# Fitting a nanobody to an aromatic and acidic site on an aminotransferase

This site posed a problem of mixed chemistry. Aromatic and aliphatic side chains lay among aspartates and glutamates, so a binder had to cover greasy surface without stranding the neighbouring charges. The target was a branched-chain amino acid aminotransferase from Planococcaceae, possibly a single domain of it, and the binder was a nanobody. Every structure and effect on binding here is a model's estimate, presumably reasonable but never measured.

Target sequence: MTTHFEVYSKETDELLHSFTQQDLSKAMSYFNDHLDHYLYVSKPEYQDFRIEGFVLETDDIFRFYNVLIGIYIPKSKMEIVKNEIDSIWNNPDFRYAFTYDANEGVAELNLPLNYLQGFDPTSSIETTIAFVESILKKFASSF

Starting nanobody: QVQLQESGGGLVQPGGSLRLSCAASGTFFRLHSMGWYRQAPGKERELVASISPIGETIYAESVEGRFTISRDNVKNTLYLQMNSLKPEDTAMYYCRDRFHKSWGQGTQVTVSS

The predicted pose of the binder on its target:
Amino acid sequence: MTTHFEVYSKETDELLHSFTQQDLSKAMSYFNDHLDHYLYVSKPEYQDFRIEGFVLETDDIFRFYNVLIGIYIPKSKMEIVKNEIDSIWNNPDFRYAFTYDANEGVAELNLPLNYLQGFDPTSSIETTIAFVESILKKFASSF
Amino acid sequence: QVQLQESGGGLVQPGGSLRLSCAASGTFFRLHSMGWYRQAPGKERELVASISPIGETIYAESVEGRFTISRDNVKNTLYLQMNSLKPEDTAMYYCRDRFHKSWGQGTQVTVSS
């Protein structure tokens, strides 16, 4: 298993290309220019977080920078994830989307980064990935 | 691959109400934005309403105040409550998965006296 930064078409789910180091240094606004694509990020160490990888994308209507994650934990452990996100969640009117898929044994999370304390929307893609990883590490410390 | 199935269309008098449903199924990430679109004969398909995974909504100006989009993330079902229906609301209504850009088969809404 190796580290991947893979760009896919939203319409077809086909791999288009992989990010280079230069691509990772681009600002998050890259996703505003590529609304029909998503970035899939996977690393060998993500097994320790109980994930395979996560998706970065921008919603073409609401224009959030979204993270989509499948977390392989029992339903009873979803509270660990909720506690960590709630501590940094900035939206008083809505909560992030977090549901359990019993058929797949996976907790599904859509986390709009724009509502998280500590997220800088002007930062690089690489810095944003590190921010997401810091959150995943906090979940995993309590699994 | 997502599959979308609309229901709840029909014939209704002006001023009446209908509730559309869209059942979504598939083996992929499911927590993403969804939308309702409509297409009248001879016209382009137009956005009616969209809803984000967290429940934020956007409406076309022509339906705002009359239509309400909602979702049930557990059941993976999208709804459109349509009130105060007008003849110009007559169209085939489609739900759409905005991440995978998938369409349903559509459900007909006809508003006539």
């Amino acid at each position: 298993m190796t580290t991947h930064f893979e760009v896919y078409s939203k319409e077809t789910d086909e791999l288009l290309h992989s990010f280079t180091q230069q691509d990772l240094s681009k600002a998050m606004s890259y996703f505003n220019d590529h609304l029909d694509h998503y970035l899939y990020v996977s690393k060998p160490e993500y097994q320790d977080f109980r994930i395979e990888g996560f998706v970065l994308e921008t919603d073409d209507i609401f224009r959030f920078y979204n993270v989509l994650i499948g977390i392989y934990i029992p339903k009873s452990k979803m509270e660990i994830v909720k506690n960590e996100i709630d501590s940094i969640w900035n939206n008083p009117d809505f909560r992030y989307a977090f549901t359990y898929d019993a058929n797949e044994g996976v907790a599904e999370l859509n986390l709009p980064l724009n509502y998280l304390q500590g997220f800088d929307p002007t930062s690089s893609i690489e810095t944003t990935i590190a921010f997401v990883e810091s959150i995943l590490k906090k979940f995993a410390s309590s699994f | 691959q997502v599959q979308l199935q609309e229901s709840g269309g029909g014939l209704v008098q002006p001023g009446g109400s209908l509730r559309l449903s869209c059942a979504a199924s598939g083996t992929f990430f499911r927590l993403h934005s969804m939308g309702w679109y409509r297409q009248a004969p001879g016209k382009e398909r137009e956005l009616v309403a969209s809803i984000s995974p967290i429940g934020e909504t956007i409406y076309a100006e022509s339906v705002e105040g009359r239509f309400t989009i909602s979702r049930d993330n557990v059941k993976n079902t999208l709804y459109l409550q349509m009130n105060s229906l007008k003849p110009e609301d007559t169209a085939m209504y489609y739900c759409r998965d905005r991440f995978h850009k998938s369409w349903g088969q559509g459900t007909q809404v006809t508003v006539s006296s």

Numbering runs sequentially along each chain, without an antibody scheme. At the start, CDR1 paired R30 with target D101 and E108, CDR2 lay over target F62, F64 and F94, and CDR3 reached target K10, Y38 and D60. Each candidate was made from, and compared with, the best design so far, called the baseline. All changes were in the nanobody.

## The aromatic patch and the acidic loop

For the E56->Y candidate, predicted affinity fell relative to the baseline. In CDR2, E56 had packed against target F62, F64 and F94 and hydrogen-bonded to target Y115. Tyrosine might seem a natural partner for those rings, but the model could not place this nanobody with confidence. The rigid ring may have fitted poorly where a flexible chain had lain.

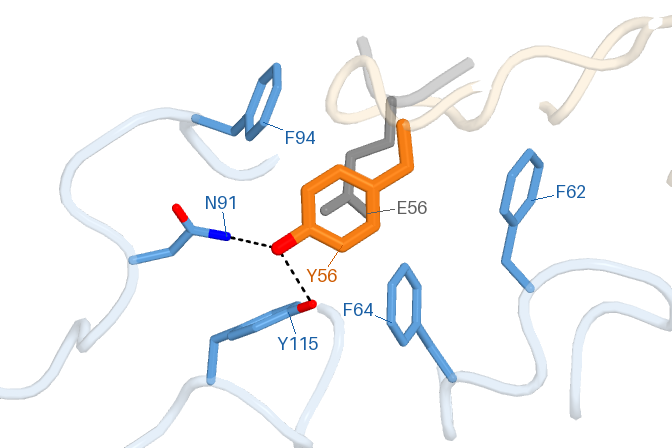
E56->Y beside target F62, F64, F94 and Y115, with the old side chain gray, the new one orange and target residues blue. Each close-up shows one of several predicted models, with close polar atoms joined by dashes; only those that persist from model to model count as bonds in the text.

With R98->E in CDR3, binding rose sharply, per the model, and this became the baseline. R98 had formed a salt bridge with target D60 and rested on target I61. Glutamate kept the I61 contact, while binder K101 took over the bridge to D60 and also came near the like charge of target K10. Reversing a charge beside an aspartate would ordinarily look costly. The loop may have settled better with K101 as the partner, though the contacts did not fully explain so large a gain.

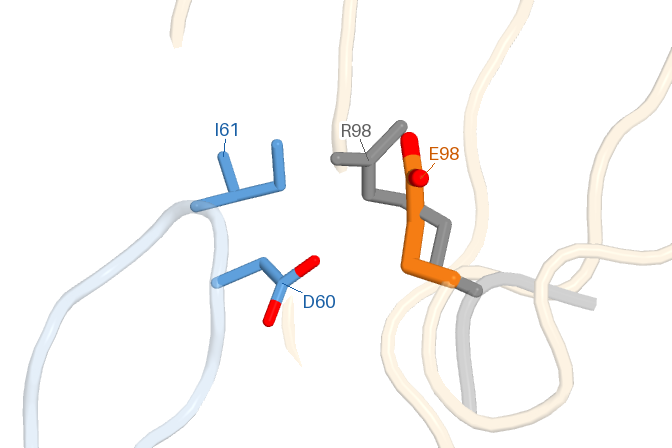
R98->E with target D60 and I61.

G55->L and F99->L together probably sank affinity far below the baseline. Binder G55, in CDR2, had only grazed target F94, whereas F99, in CDR3, had lain against target K10, Y38, V55 and E57. No reliable pose emerged. Losing glycine's backbone freedom or phenylalanine's broad face could each have hurt, and the pair could not be separated.

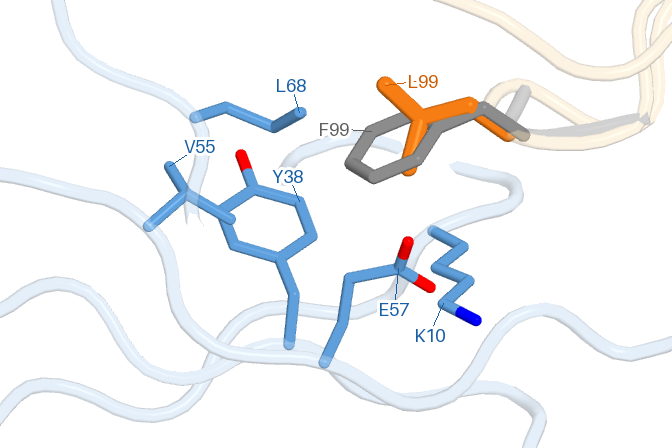
F99->L with target K10, Y38, V55, E57 and L68.

## CDR3 against target I61 and Y38

For the E98->V candidate, predicted affinity dropped steeply. Valine still touched target I61 and added target D60, and binder L31, S50 and I54 picked up packing, while binder E56 lost its packing on target Y115. The added contacts brought no net benefit. A greasy, branched side chain may have suited this loop position poorly.

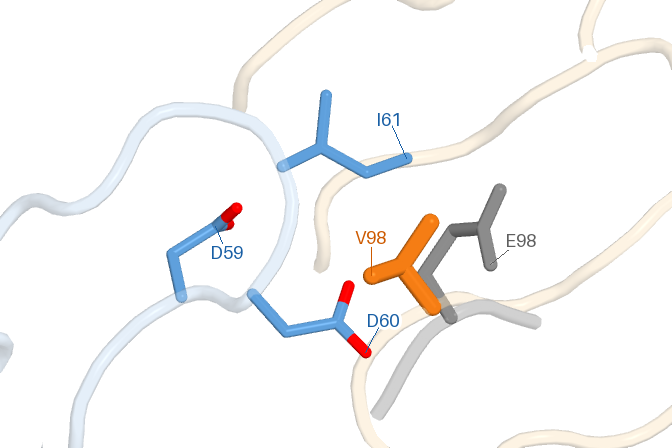
E98->V with target D59, D60 and I61.

E98->T was tried, and modelled binding fell far below the baseline. Threonine touched target I61 as glutamate had, but binder H100 lost its hydrogen bond to target D13. Threonine is polar and shaped like valine, so greasiness alone could not account for both results. Both branch next to the backbone and lack glutamate's reach and charge, any of which might have mattered.

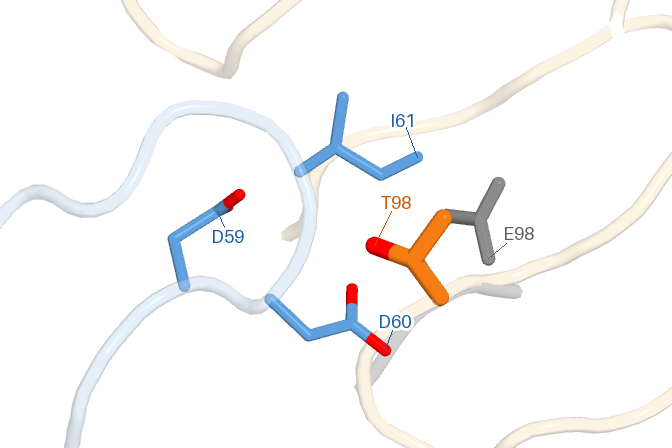
E98->T with target D59, D60 and I61.

The F99->N candidate's affinity probably sank far below the baseline. Asparagine made a hydrogen bond to target E57 but gave up the ring's packing on target K10, Y38, V55 and E57. This change stood alone, and suggested that a small polar group could not replace broad nonpolar cover here.

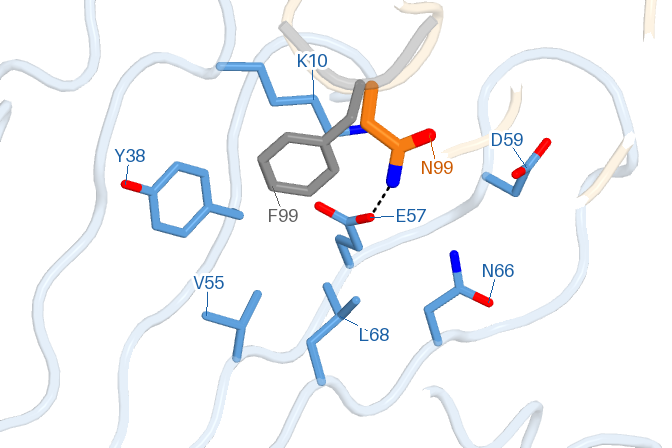
F99->N with target K10, Y38, V55, E57 and L68.

## CDR2 around target F62

For the candidate combining S52->V and E98->F, predicted affinity fell a long way. Binder S52 had sat against target F62, and E98 against target I61. Both replacements offered hydrophobic bulk to hydrophobic partners, yet the complex had no dependable arrangement. Neither change could be blamed individually.

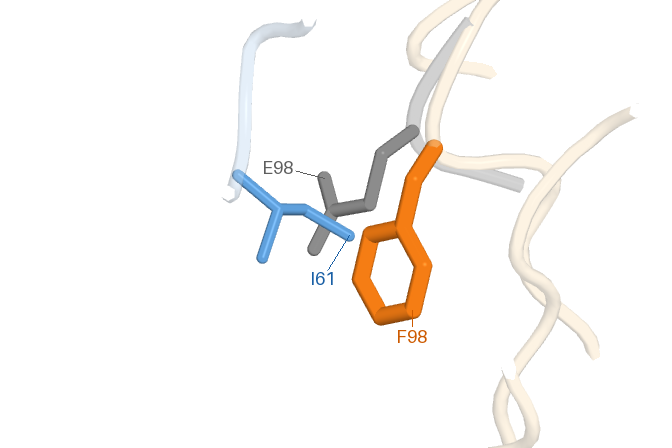
E98->F with target I61.

With S52->K alone, binding dropped heavily, per the model. Serine's contact with target F62 gave way to an uncertain pose. A long, charged side chain probably could not be housed where the small serine had met the ring.

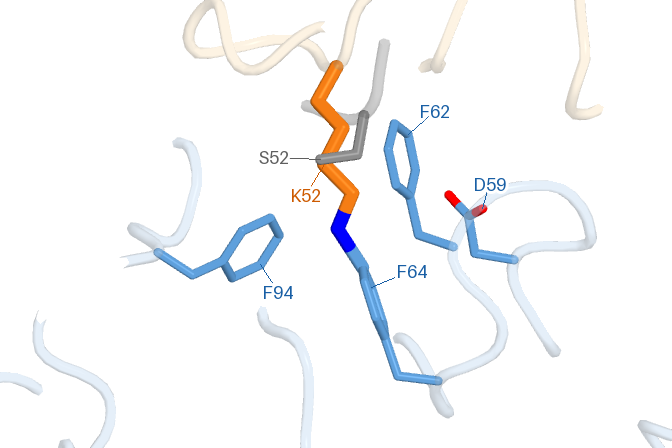
S52->K with target D59, F62, F64 and F94.

S52->F probably also left affinity far below the baseline. A phenyl ring could in principle have stacked on target F62, but again the model found no placement it trusted. Since charged and aromatic replacements fared alike, lack of room was the simplest inference.

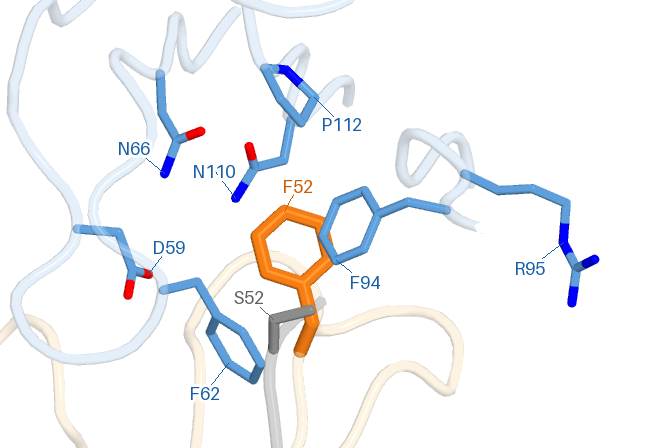
S52->F with target D59, F62, F94 and N110.

For the candidate carrying E56->M and K101->R, predicted affinity rose, and both changes entered the baseline. Methionine kept the packing on target F62, F64, F94 and Y115 without glutamate's hydrogen bond to Y115. In CDR3, arginine kept the bridge to target D60, touched target E11 and D36, and no longer showed lysine's close approach to target K10. A flexible, uncharged chain plausibly suited the aromatic patch, and arginine the acidic surroundings, but the credit could not be divided.

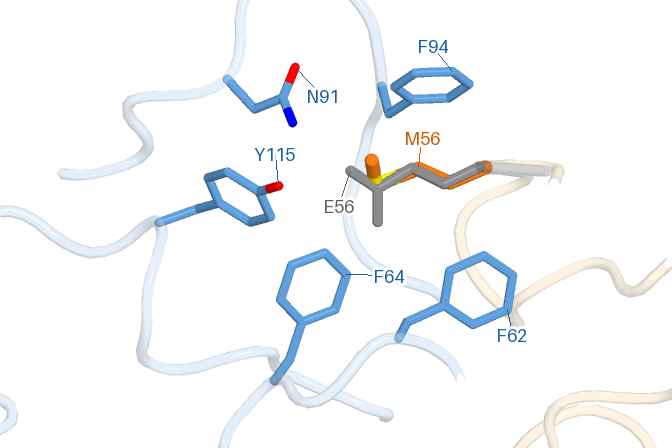
E56->M with target F62, F64, F94 and Y115.

S52->A was tried, and modelled binding rose, making it the new baseline. Alanine stayed against target F62, and binder I54 gained a contact with target F64. Removing the hydroxyl may have let CDR2 settle more closely onto the rings, consistent with the poor showing of larger residues here.

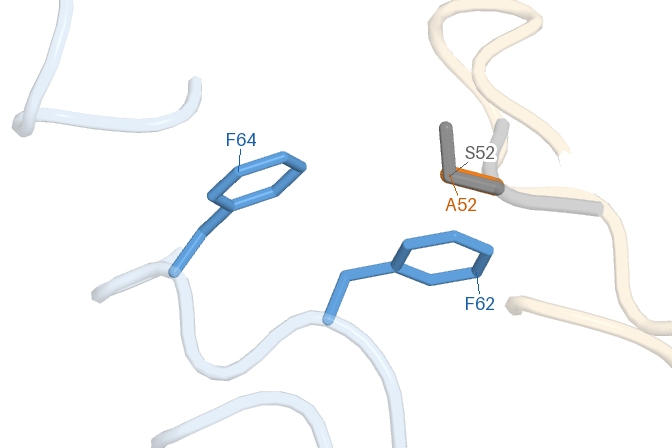
S52->A with target F62 and F64.

## The CDR loops along target D59 to F62 and N110

The E98->S candidate's affinity probably slipped below the baseline. Serine only brushed target D60 and I61. Binder R96 gained a salt bridge to D60, but binder R30 lost its bridge to target D101, I54 its packing on target Y96, and H100 its hydrogen bond to the backbone of target K10. Losses across all the CDRs suggested that E98 helped set the overall seating. Serine is unbranched, so branching was not the whole explanation at this position.

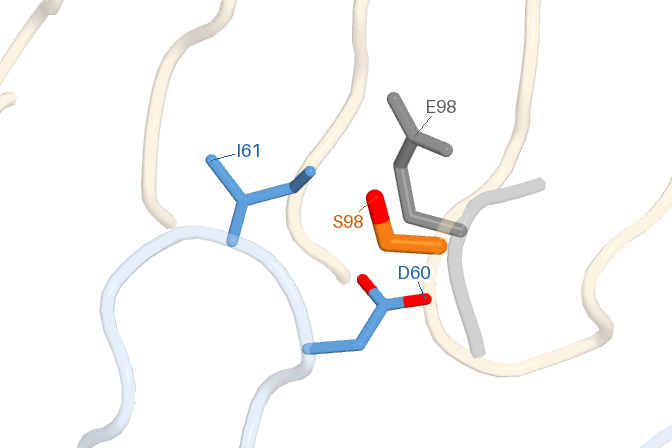
E98->S with target D60 and I61.

For the candidate with S50->W and R96->I, predicted affinity fell markedly. In CDR2, tryptophan extended serine's contact with target F62 to target I61. In CDR3, R96 had only skimmed target D60, and isoleucine made no lasting contact. Binder E98 now hydrogen-bonded to the backbone of D60 but lay close to its negative charge, and binder H100 lost its bond to target K10. Crowding or repulsion might have been responsible, and neither change was tested alone.

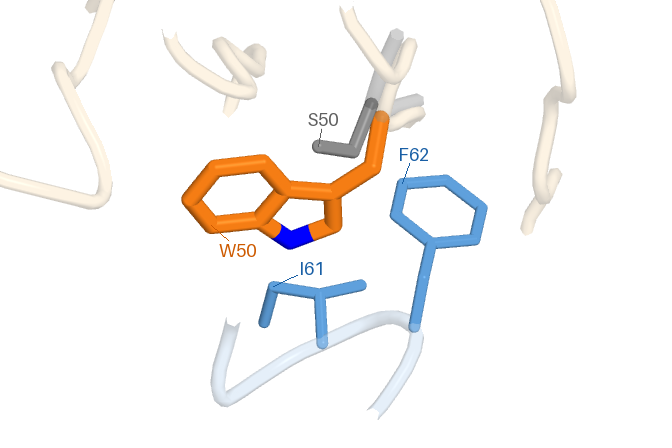
S50->W with target I61 and F62.

With P53->A in CDR2, binding held about steady, per the model, and the baseline kept its proline. Alanine touched target N110 as proline had, while the hydrogen bond from binder H100 moved from the backbone of target K10 to target D13. The proline ring seemed dispensable for this contact.

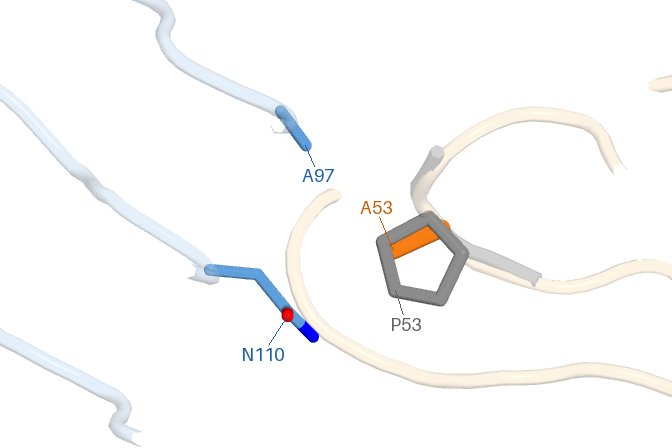
P53->A with target A97 and N110.

S33->R together with G55->F probably put affinity far below the baseline. In CDR1, S33 had hydrogen-bonded to target D59 and touched target F62, while binder G55 lay just against target F94. Arginine offered a countercharge and phenylalanine a partner ring, but no credible pose resulted. Either may have been too large for its place.

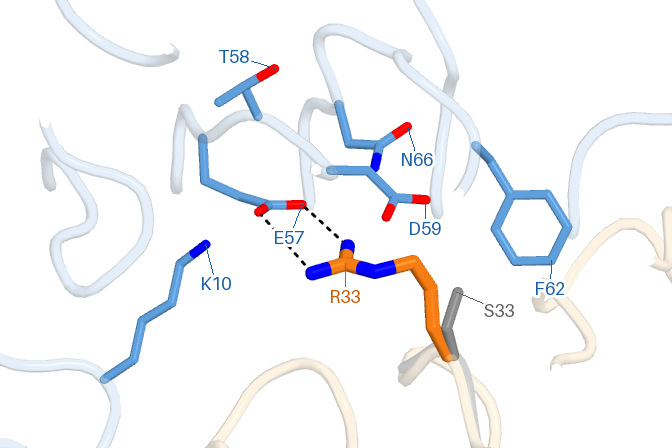
S33->R with target E57, D59, F62 and N66.

For the A52->E candidate, predicted affinity fell steeply. Glutamate still touched target F62, but binder S50 lost that ring, I54 lost target F64, and H100 lost its bond to target K10. New contacts, including a bridge from binder R96 to target D60, did not compensate. The larger, charged side chain probably displaced its CDR2 neighbours.

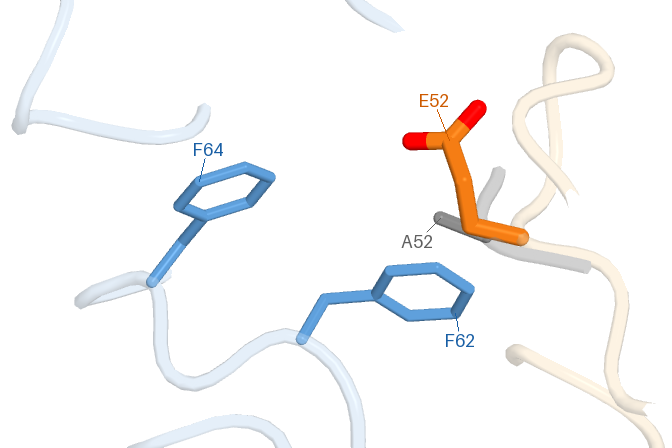
A52->E with target F62 and F64.

## The assembled interface

The best design carried S52->A, E56->M, R98->E and K101->R. It was predicted to bind far better than the starting nanobody, with a confidently modelled interface.

Final nanobody: QVQLQESGGGLVQPGGSLRLSCAASGTFFRLHSMGWYRQAPGKERELVASIAPIGMTIYAESVEGRFTISRDNVKNTLYLQMNSLKPEDTAMYYCRDEFHRSWGQGTQVTVSS

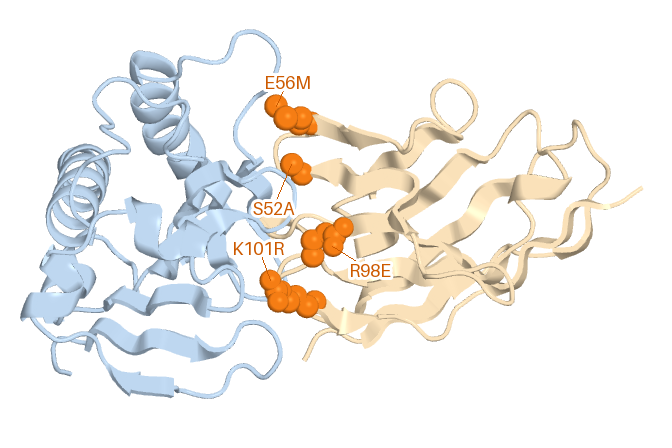
The whole final complex, with the target pale blue, the binder pale orange and side chains that differ from the start as orange spheres.

## What the target asks of a binder

Over target F62, F64 and F94, the predictions favored close nonpolar packing: a very small residue at binder position 52, best alanine, with I54 and M56 covering the rings and I58 meeting target I61 and F62. Methionine's support came only in combination with R101. Position 53 accepted proline or alanine.

In CDR3, they favored glutamate at binder position 98 against target I61, phenylalanine at 99 across target Y38 and V55, and a positive residue at 101 to pair with target D60. In CDR1, binder R30 bridged target D101 and E108, L31 packed by target L109 and N110, and S33 hydrogen-bonded to target D59. These contacts appeared in both the starting and final models, though their individual worth was not tested.

The predictions argued against large or charged residues at binder position 52, tyrosine at 56, asparagine at 99, and arginine, valine, threonine or serine at 98. Added bulk at 33, 50 and 55 was suspect, but was seen only in paired changes. A new salt bridge or extra packing did not by itself signal a predicted gain, and was best judged alongside what the other loops lost.